# Minibinder design against a bacterial UDP-N-acetylglucosamine 2-epimerase domain

The target was a bacterial protein containing a UDP-N-acetylglucosamine 2-epimerase domain, and the sequence used may represent only one domain of it. The site was a largely hydrophobic surface made of β-strands and neighboring helices. All structures and changes in binding were computed, and none was measured.

Target sequence: MSEVFFRELAIPKPDQHLEVGSGSHTEQTAKIMVAFEKVLQVNRPEWVVVVGDVNSTITCALTAKKMGVKVTHVEAGLRSFDMTMPEEINRKLTDAICDLLFVTEESGVRSLRAEGVREEKMILVGNVMIDKGWPAAS

Starting binder, 83 residues: PLSRDEVVRQWREIVRSAARELARRPDPDGPVIRRIVPVFPEPDGGLRDVVLLLVFEPGASAEAIDRQGEQKIADLERELRNR

This is the structural model for those sequences.
């Protein structure tokens, strides 16, 4: 089934992290891009949802966008304002290319606005969503 | 700090909101989420590393999308808890 297929796309944790620094991270990123492209070709989704600020977040978002698939970013707008942090690089790039941003806090909305992100792309879902719960069977 | 259950509840709300936004497409019989397909690109990844594919079916109303989406989200929640 599709879930088994997608588990096979997970890149094994290589011993290369102990032997090769940035080179093994670069190779892992390239493998994720190639494998994820095949996943998109098979499933043909209209939207991809990516979360957070890890390497796979930006890698999958970028792959989907280049294939014409729309992307939603969850936990969007978080900023440390320290570009030496890999997470900061990842999340700024992800926010810049996604079609819809689910922002957890109002400070994230302000940061994205300052970066020129259009208001209609931002949906504040954090505290409001947590407080509401699921609707009854409507 | 958030527990695993609280993280899963947040995920459910986010996917529900995403499904509702997508249901507001111009065609009132627009696509219904047929399947939410989880992808785990990181070998040691978990719920915070998952990538979701939203696969739609044509021909459903926005109200039908909301009802079916809630069921698909519940199914996804169960799958993610097993990860």
């Amino acid at each position: 089934m599709s879930e088994v297929f997608f588990r096979e796309l997970a890149i094994p944790k290589p011993d290369q992290h102990l032997e090769v620094g940035s080179g093994s991270h670069t190779e892992q990123t390239a493998k994720i891009m190639v494998a994820f492209e095949k996943v998109l070709q098979v499933n043909r989704p209209e939207w991809v949802v990516v979360v957070g600020d890890v390497n796979s977040t930006i890698t999958c978002a970028l792959t989907a966008k280049k294939m014409g698939v729309k992307v939603t970013h969850v936990e969007a707008g978080l900023r440390s304002f320290d570009m030496t942090m890999p997470e900061e690089i990842n999340r700024k790039l992800t926010d810049a290319i996604c079609d819809l941003l689910f922002v957890t806090e109002e400070s994230g909305v302000r940061s994205l606005r300052a970066e020129g992100v259009r208001e209609e792309k931002m949906i504040l879902v954090g505290n409001v969503m947590i407080d509401k719960g699921w609707p009854a069977a409507s | 700090p958030l527990s695993r259950d609280e993280v899963v509840r947040q995920w459910r709300e986010i996917v529900r909101s995403a499904a509702r936004e997508l249901a507001r497409r111009p065609d009132p019989d627009g696509p219904v989420i047929r399947r939410i397909v989880p992808v785990f690109p990181e070998p040691d990844g978990g719920l915070r590393d998952v990538v979701l594919l939203l696969v739609f079916e044509p021909g459903a109303s926005a109200e039908a999308i909301d009802r079916q989406g809630e069921q698909k989200i519940a199914d996804l929640e169960r799958e993610l808890r097993n990860r």

The binder's second strand initially paired with the target strand running from E46 through V49. Its first helix lay across target W47, V51, V74, F102 and I123, while its first strand and the following loop reached target F36, N43, S56 and C60. Each step modified the best design so far, called the parent sequence.

## 1. E13M/V51R/R83M

Binder V51, in the second strand, sat against target F36, V50 and C60, whereas E13 and R83 had no lasting contacts. With these replacements, much of the predicted affinity was lost, and the parent sequence was kept. The variant could not be placed reliably. A long, charged arginine in a hydrophobic pocket was the likeliest cause, though it was not tested alone.

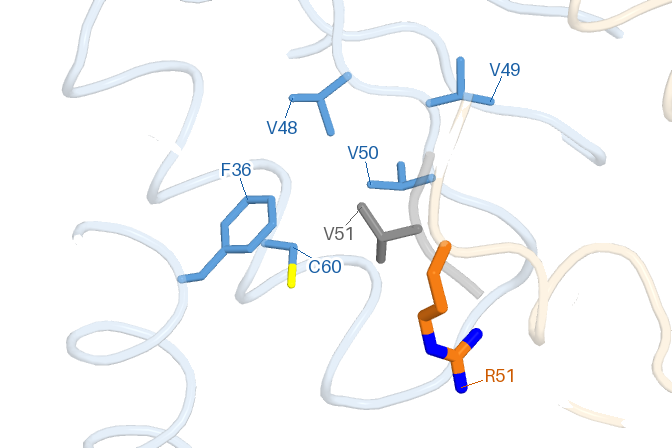
V51R near target F36, V50 and C60, with the old side chain in gray, the new one in orange and target residues in blue. Only one of the repeated predictions is pictured each time, with dashes for its possible hydrogen bonds; the discussion ignores those that don't recur across predictions.

## 2. R25L/G69F/E70L

Neither binder R25, in a loop, nor G69 and E70, in the second helix, had engaged the target consistently. The variant was predicted to bind tighter and became the parent sequence. The binder repositioned, bringing F69 against target W47, V49, T72 and L100, and L70 against target F102, while L25 stayed out of contact. Covering more nonpolar surface plausibly helped, but this step could not apportion the credit.

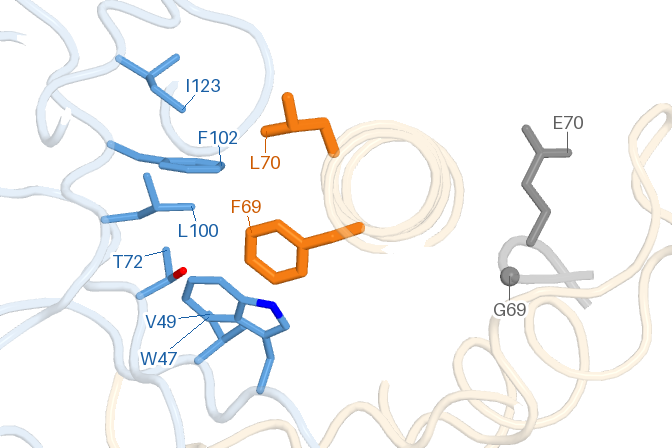
G69F/E70L with target W47, V49, T72, L100 and F102.

## 3. L53A

Binder L53, in the second strand, rested on target F36, N43 and P45. Predicted affinity for the alanine variant fell steeply, and the leucine stayed. No convincing complex formed in the model. A methyl group probably could not fill the space that leucine had occupied between the target's helix and the adjoining loop.

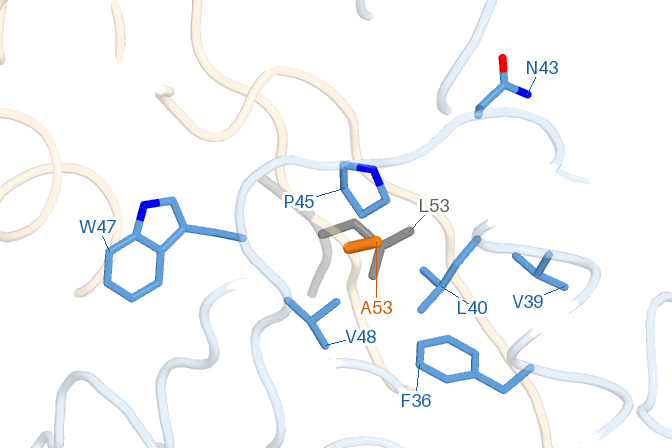
L53A among target F36, L40, N43 and P45.

## 4. R48Q

Binder loop residue R48 touched target V54 and formed a salt bridge with target E75. The replacement gave predicted affinity roughly level with the parent sequence and was not adopted. In a somewhat altered pose, glutamine kept the V54 contact and hydrogen-bonded to E75. A neutral polar partner apparently served about as well as a charged one.

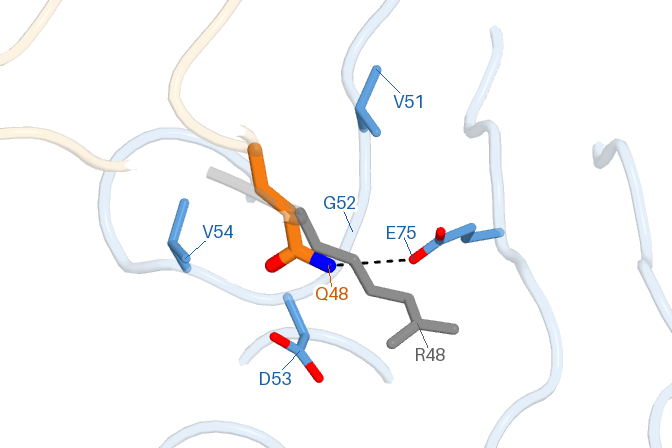
R48Q beside target V54 and E75.

## 5. V39S

Binder V39, in the first strand, lay against target F36. The computed verdict on serine was a large loss, so valine remained. The model found no dependable binding mode. Serine is smaller, polar and less inclined to form strands, so it may have weakened both the aromatic contact and the binder's own sheet.

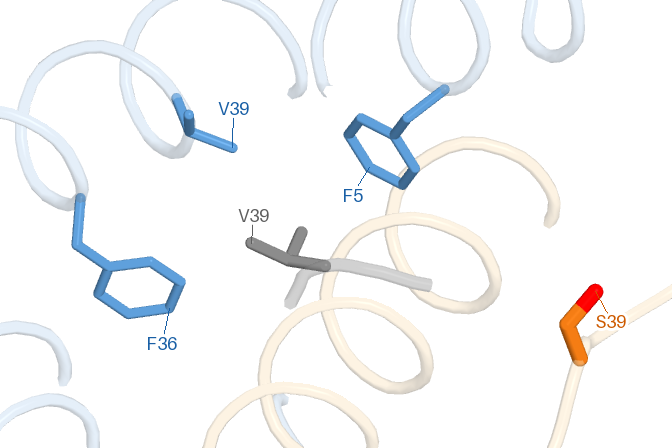
V39S near target F5, F36 and V39.

## 6. L52E

Binder L52 met target V49 in two ways, through backbone hydrogen bonding between the paired strands and through its side chain. L52E was expected to lower affinity sharply and was discarded. Its position on the target was uncertain. Glutamate keeps the same backbone groups, which pointed to the exchange of a hydrophobic side chain for a charged one.

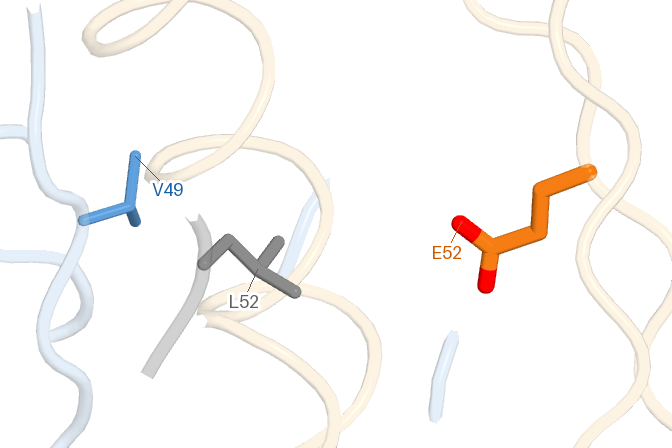
L52E opposite target V49.

## 7. L52A

The same leucine, facing target V49, was next shortened to alanine. Predicted affinity was again largely lost, and the parent sequence stood. This variant also lacked a reliable placement. Since alanine has no charge, removing leucine's nonpolar bulk appeared sufficient to undo the interaction.

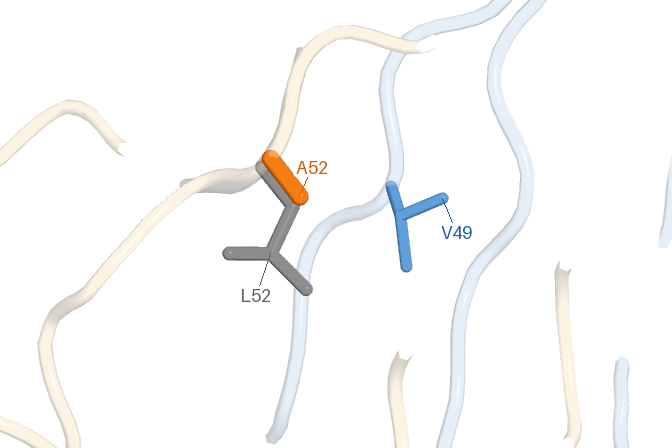
L52A opposite target V49.

## 8. L52D

Aspartate then replaced binder L52 at its contact with target V49. The variant was modelled to bind far more weakly than the parent sequence and was dropped. No well-defined complex emerged. Aspartate branches like leucine but is charged and suits strands poorly. Together, the three replacements suggested that strand pairing here needed a substantial hydrophobic side chain for support.

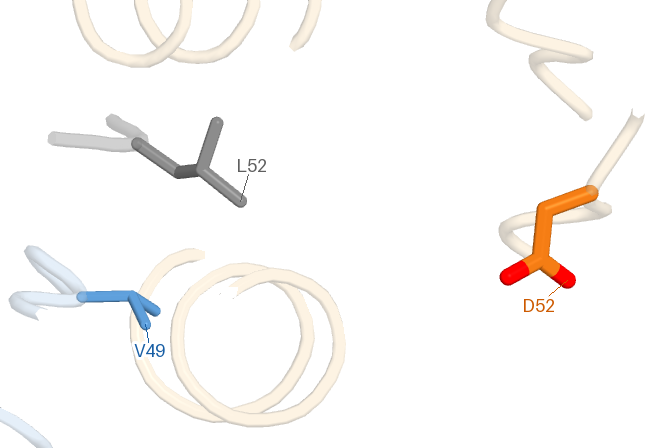
L52D opposite target V49.

## 9. F69S

Binder F69 covered target W47, V49, T72 and L100 from the second helix. Predicted affinity for the serine variant stayed about the same, and F69 was retained. Serine did not engage the target, but the binder moved, bringing its L54 against target V49 and its A74 against target F102. These contacts may have compensated. The ring appeared dispensable, making E70L or R25L the likelier source of the gain in step 2.

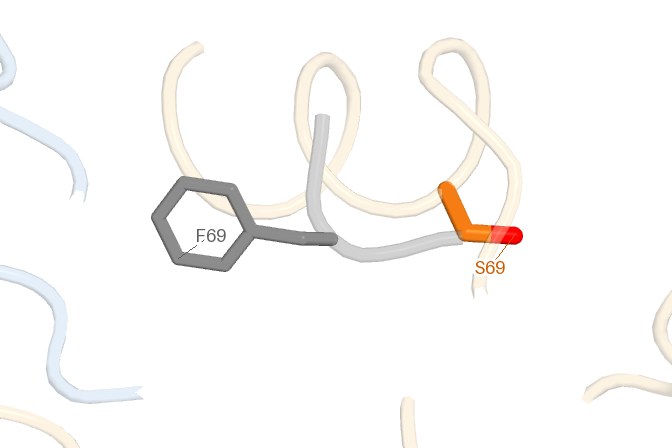
F69S, with no target residue near enough to be drawn.

## 10. L54H

Binder L54 hydrogen-bonded through its backbone to target E46 and W47, and leaned against the W47 side chain. The replacement brought a large predicted loss and was not carried forward. The variant's binding mode was unresolved. Histidine's flat, polar ring probably fitted poorly beside the tryptophan, which could have disturbed the strand pairing too.

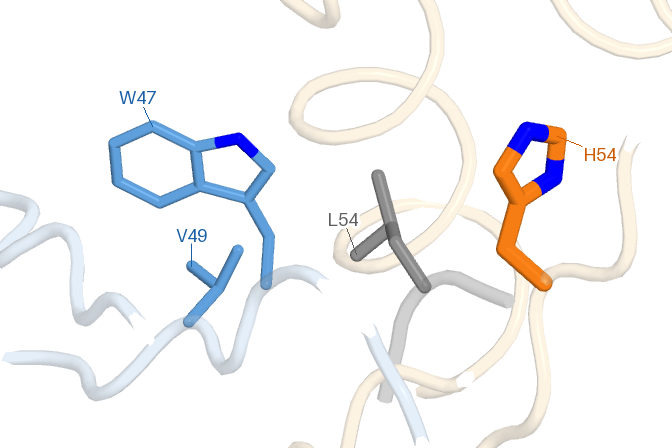
L54H beside target W47 and V49.

## 11. R20H/V55K/F56V

At the end of the binder's second strand, V55 touched target P45, and F56 lay against target E46 and W47 with a backbone hydrogen bond to E46. Binder R20, in the first helix, had no regular partner. The predicted verdict was a clear loss, leaving the parent sequence in place.

H20 reached target F6, and K55 kept the P45 contact while hydrogen-bonding to the backbone of target N43. V56 still held target E46 but no longer reached W47. As the binder moved, its F69 also left W47 and its R35 lost a hydrogen bond to N43. Reduced coverage of the tryptophan was a plausible cause, although no replacement was isolated.

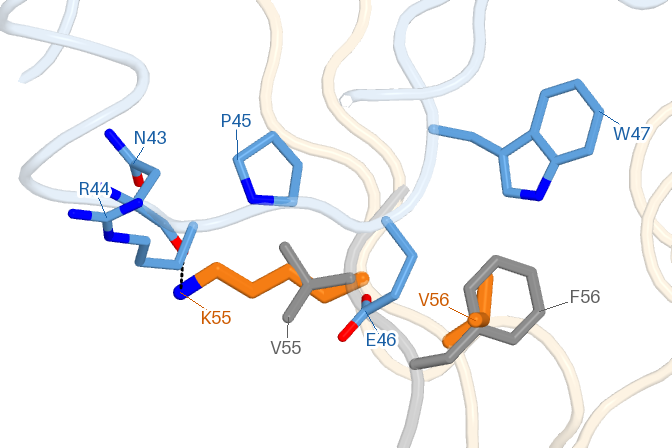
V55K/F56V along target N43, P45, E46 and W47.

## 12. A19M

Binder A19, in the first helix, had no persistent contact with the target. A19M was expected to raise affinity greatly and became the parent sequence. Methionine did not engage the target either, but the binder settled differently. Its E42 traded a contact with target I32 for one with V54 and hydrogen-bonded to both the side chain and backbone of target S56, while binder D49 lost its bond to S56. The effect seemed indirect, perhaps through packing within the binder, and the contacts did not fully explain its size.

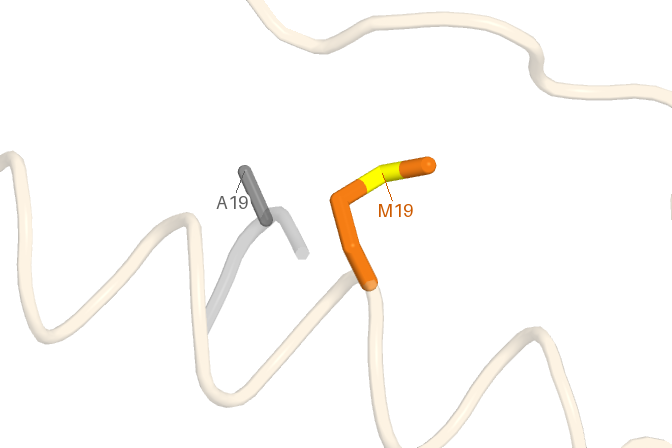
A19M, with no target residue near enough to be drawn.

## 13. F40G/I65A/F69Y

Binder F40, in a loop, grazed target F6. In the second helix, I65 brushed target W47, and F69 contacted target W47, V49 and T72. With all three replaced, predicted affinity dropped heavily, and none was kept. The model could not settle on a complex. Trimming two hydrophobic residues may have loosened the binder's fold, or the tyrosine hydroxyl may have fitted badly, but these possibilities could not be separated.

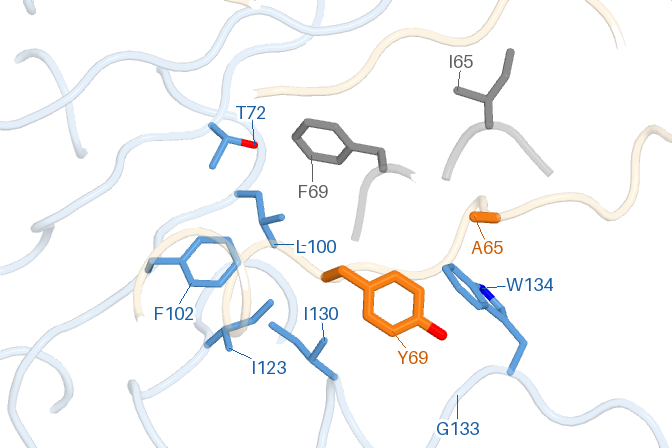
I65A/F69Y near target T72, L100, F102 and W134.

## 14. F69G

This replacement removed the binder ring lying against target W47, V49 and T72 and restored the starting glycine. The variant was predicted to bind tighter and became the parent sequence. G69 made no contact, but in the adjusted pose binder I73 reached target W47, and binder R35 and P38 reached target F5 and F6, respectively. Losing the ring may have let the binder seat better. As with serine in step 9, neighboring residues gained contacts once position 69 was small.

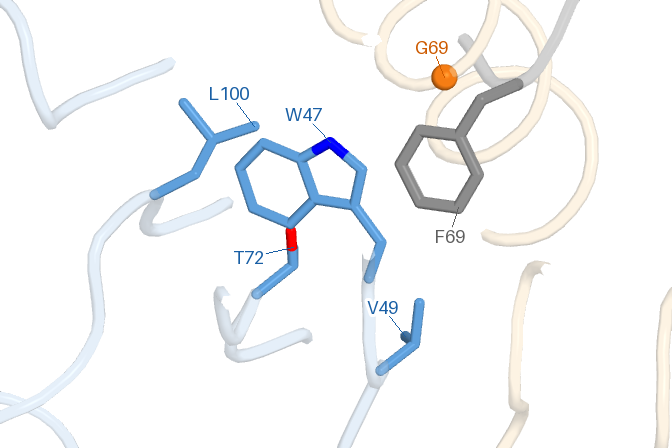
F69G near target W47, V49, T72 and L100.

## 15. F56N

Binder F56 lay against target E46 and W47 at the end of the paired strand. Predicted affinity for the asparagine variant went far down, so phenylalanine stayed. No trustworthy placement was obtained. A small polar amide presumably could not cover the tryptophan, consistent with the milder loss in step 11, where the variant carried a nonpolar valine here.

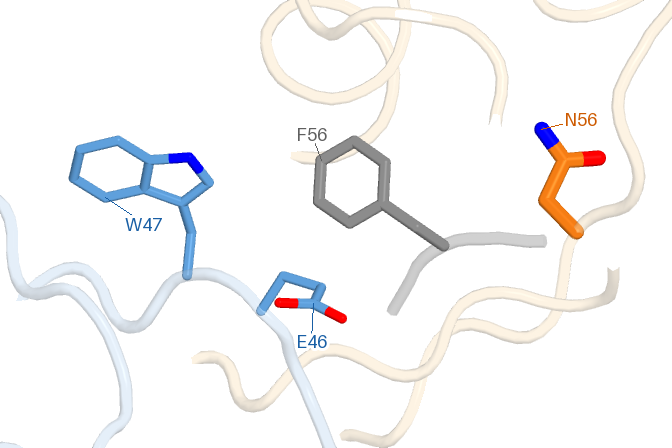
F56N beside target E46 and W47.

## 16. V50I/V51N/E77P

Binder V50 only skimmed target V49 and V51, while binder V51 occupied the pocket of target F36, V50 and C60. Binder E77, in the second helix, touched target V74, F102 and V125. The combination gave a large predicted loss and was set aside. Its binding mode was indeterminate. Asparagine put a polar group in the pocket, echoing step 1, and proline could have broken the helix, so either might have been responsible.

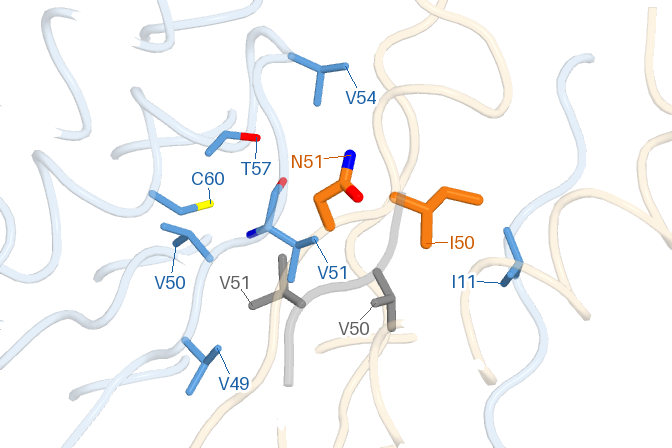
V50I/V51N near target V49, V50, V51 and C60.

## 17. R4L

Binder R4, at the start of the first helix, lay against target E8 and formed a salt bridge with it. The predicted verdict on leucine was neutral, and the parent sequence was unchanged. L4 made no lasting contact. The salt bridge probably contributed little, as is common for peripheral ion pairs that compete with water.

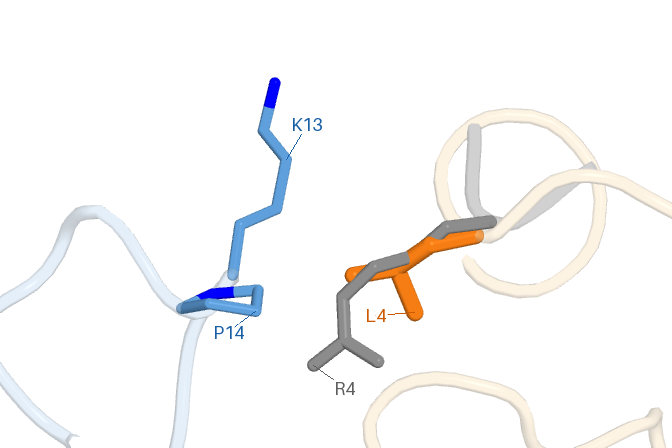
R4L near target K13 and P14.

## 18. R16W/E42Q/R81K

Binder loop residue E42 touched target V54 and hydrogen-bonded to the side chain and backbone of target S56. Binder R16 lightly contacted target V4, and R81 rested on target V125. These replacements were expected to lower affinity severely and were not adopted.

W16 and K81 lost their contacts, and Q42 merely brushed target L18 and I32. The displaced binder also lost contacts with target F5, F6 and L9. A carboxylate can accept hydrogen bonds on both oxygens whereas an amide has only one oxygen, so E42Q may have released the loop from S56, though it was never tested alone.

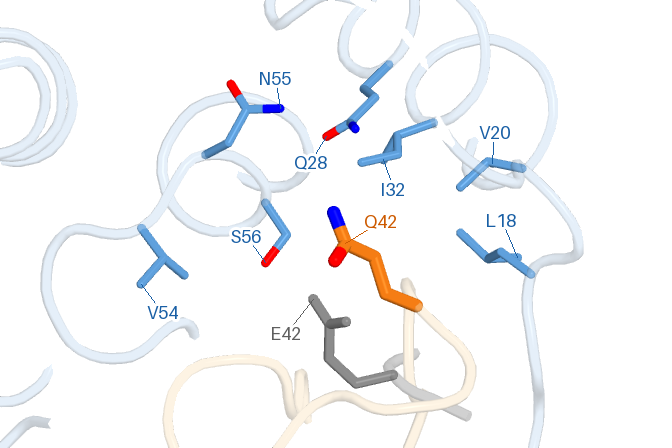
E42Q with target L18, I32, V54 and S56.

## The resulting design

The best design came from step 14 and differed from the start by A19M/R25L/E70L. It was predicted to bind far better than the starting binder, with a confidently modelled interface. Of the three new residues, only L70 contacted the target, at F102, I123 and W134.

Final binder: PLSRDEVVRQWREIVRSAMRELARLPDPDGPVIRRIVPVFPEPDGGLRDVVLLLVFEPGASAEAIDRQGLQKIADLERELRNR

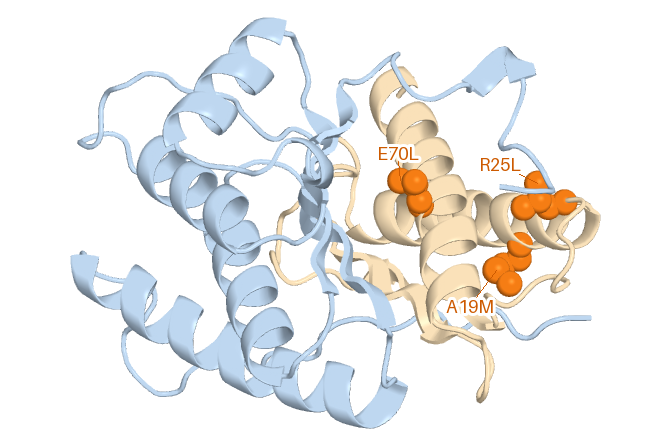
The final complex, with the target in pale blue, the binder in pale orange and side chains differing from the start as orange spheres.

## What the target wants from a binder

The predictions favored a hydrophobic binder strand paired with the target's E46–V49 segment. Single replacements supported leucine at binder positions 52, 53 and 54, facing target V49, F36 and W47, respectively, along with F56 beside target W47 and binder V39 against target F36. Every smaller or more polar residue tried alone at these positions caused a large predicted loss. Combined replacements also suggested keeping binder V51 nonpolar, E42 acidic for target S56, and L70 hydrophobic for the patch around target F102.

Away from that strand, the predictions favored methionine at binder position 19, despite its lack of target contact, and glycine over phenylalanine at 69. The salt bridges from binder R4 and R48 were each dispensable, leaving those positions open to variation. The changes to avoid were charge, polarity or lost bulk at the hydrophobic strand contacts, and probably proline within the second helix.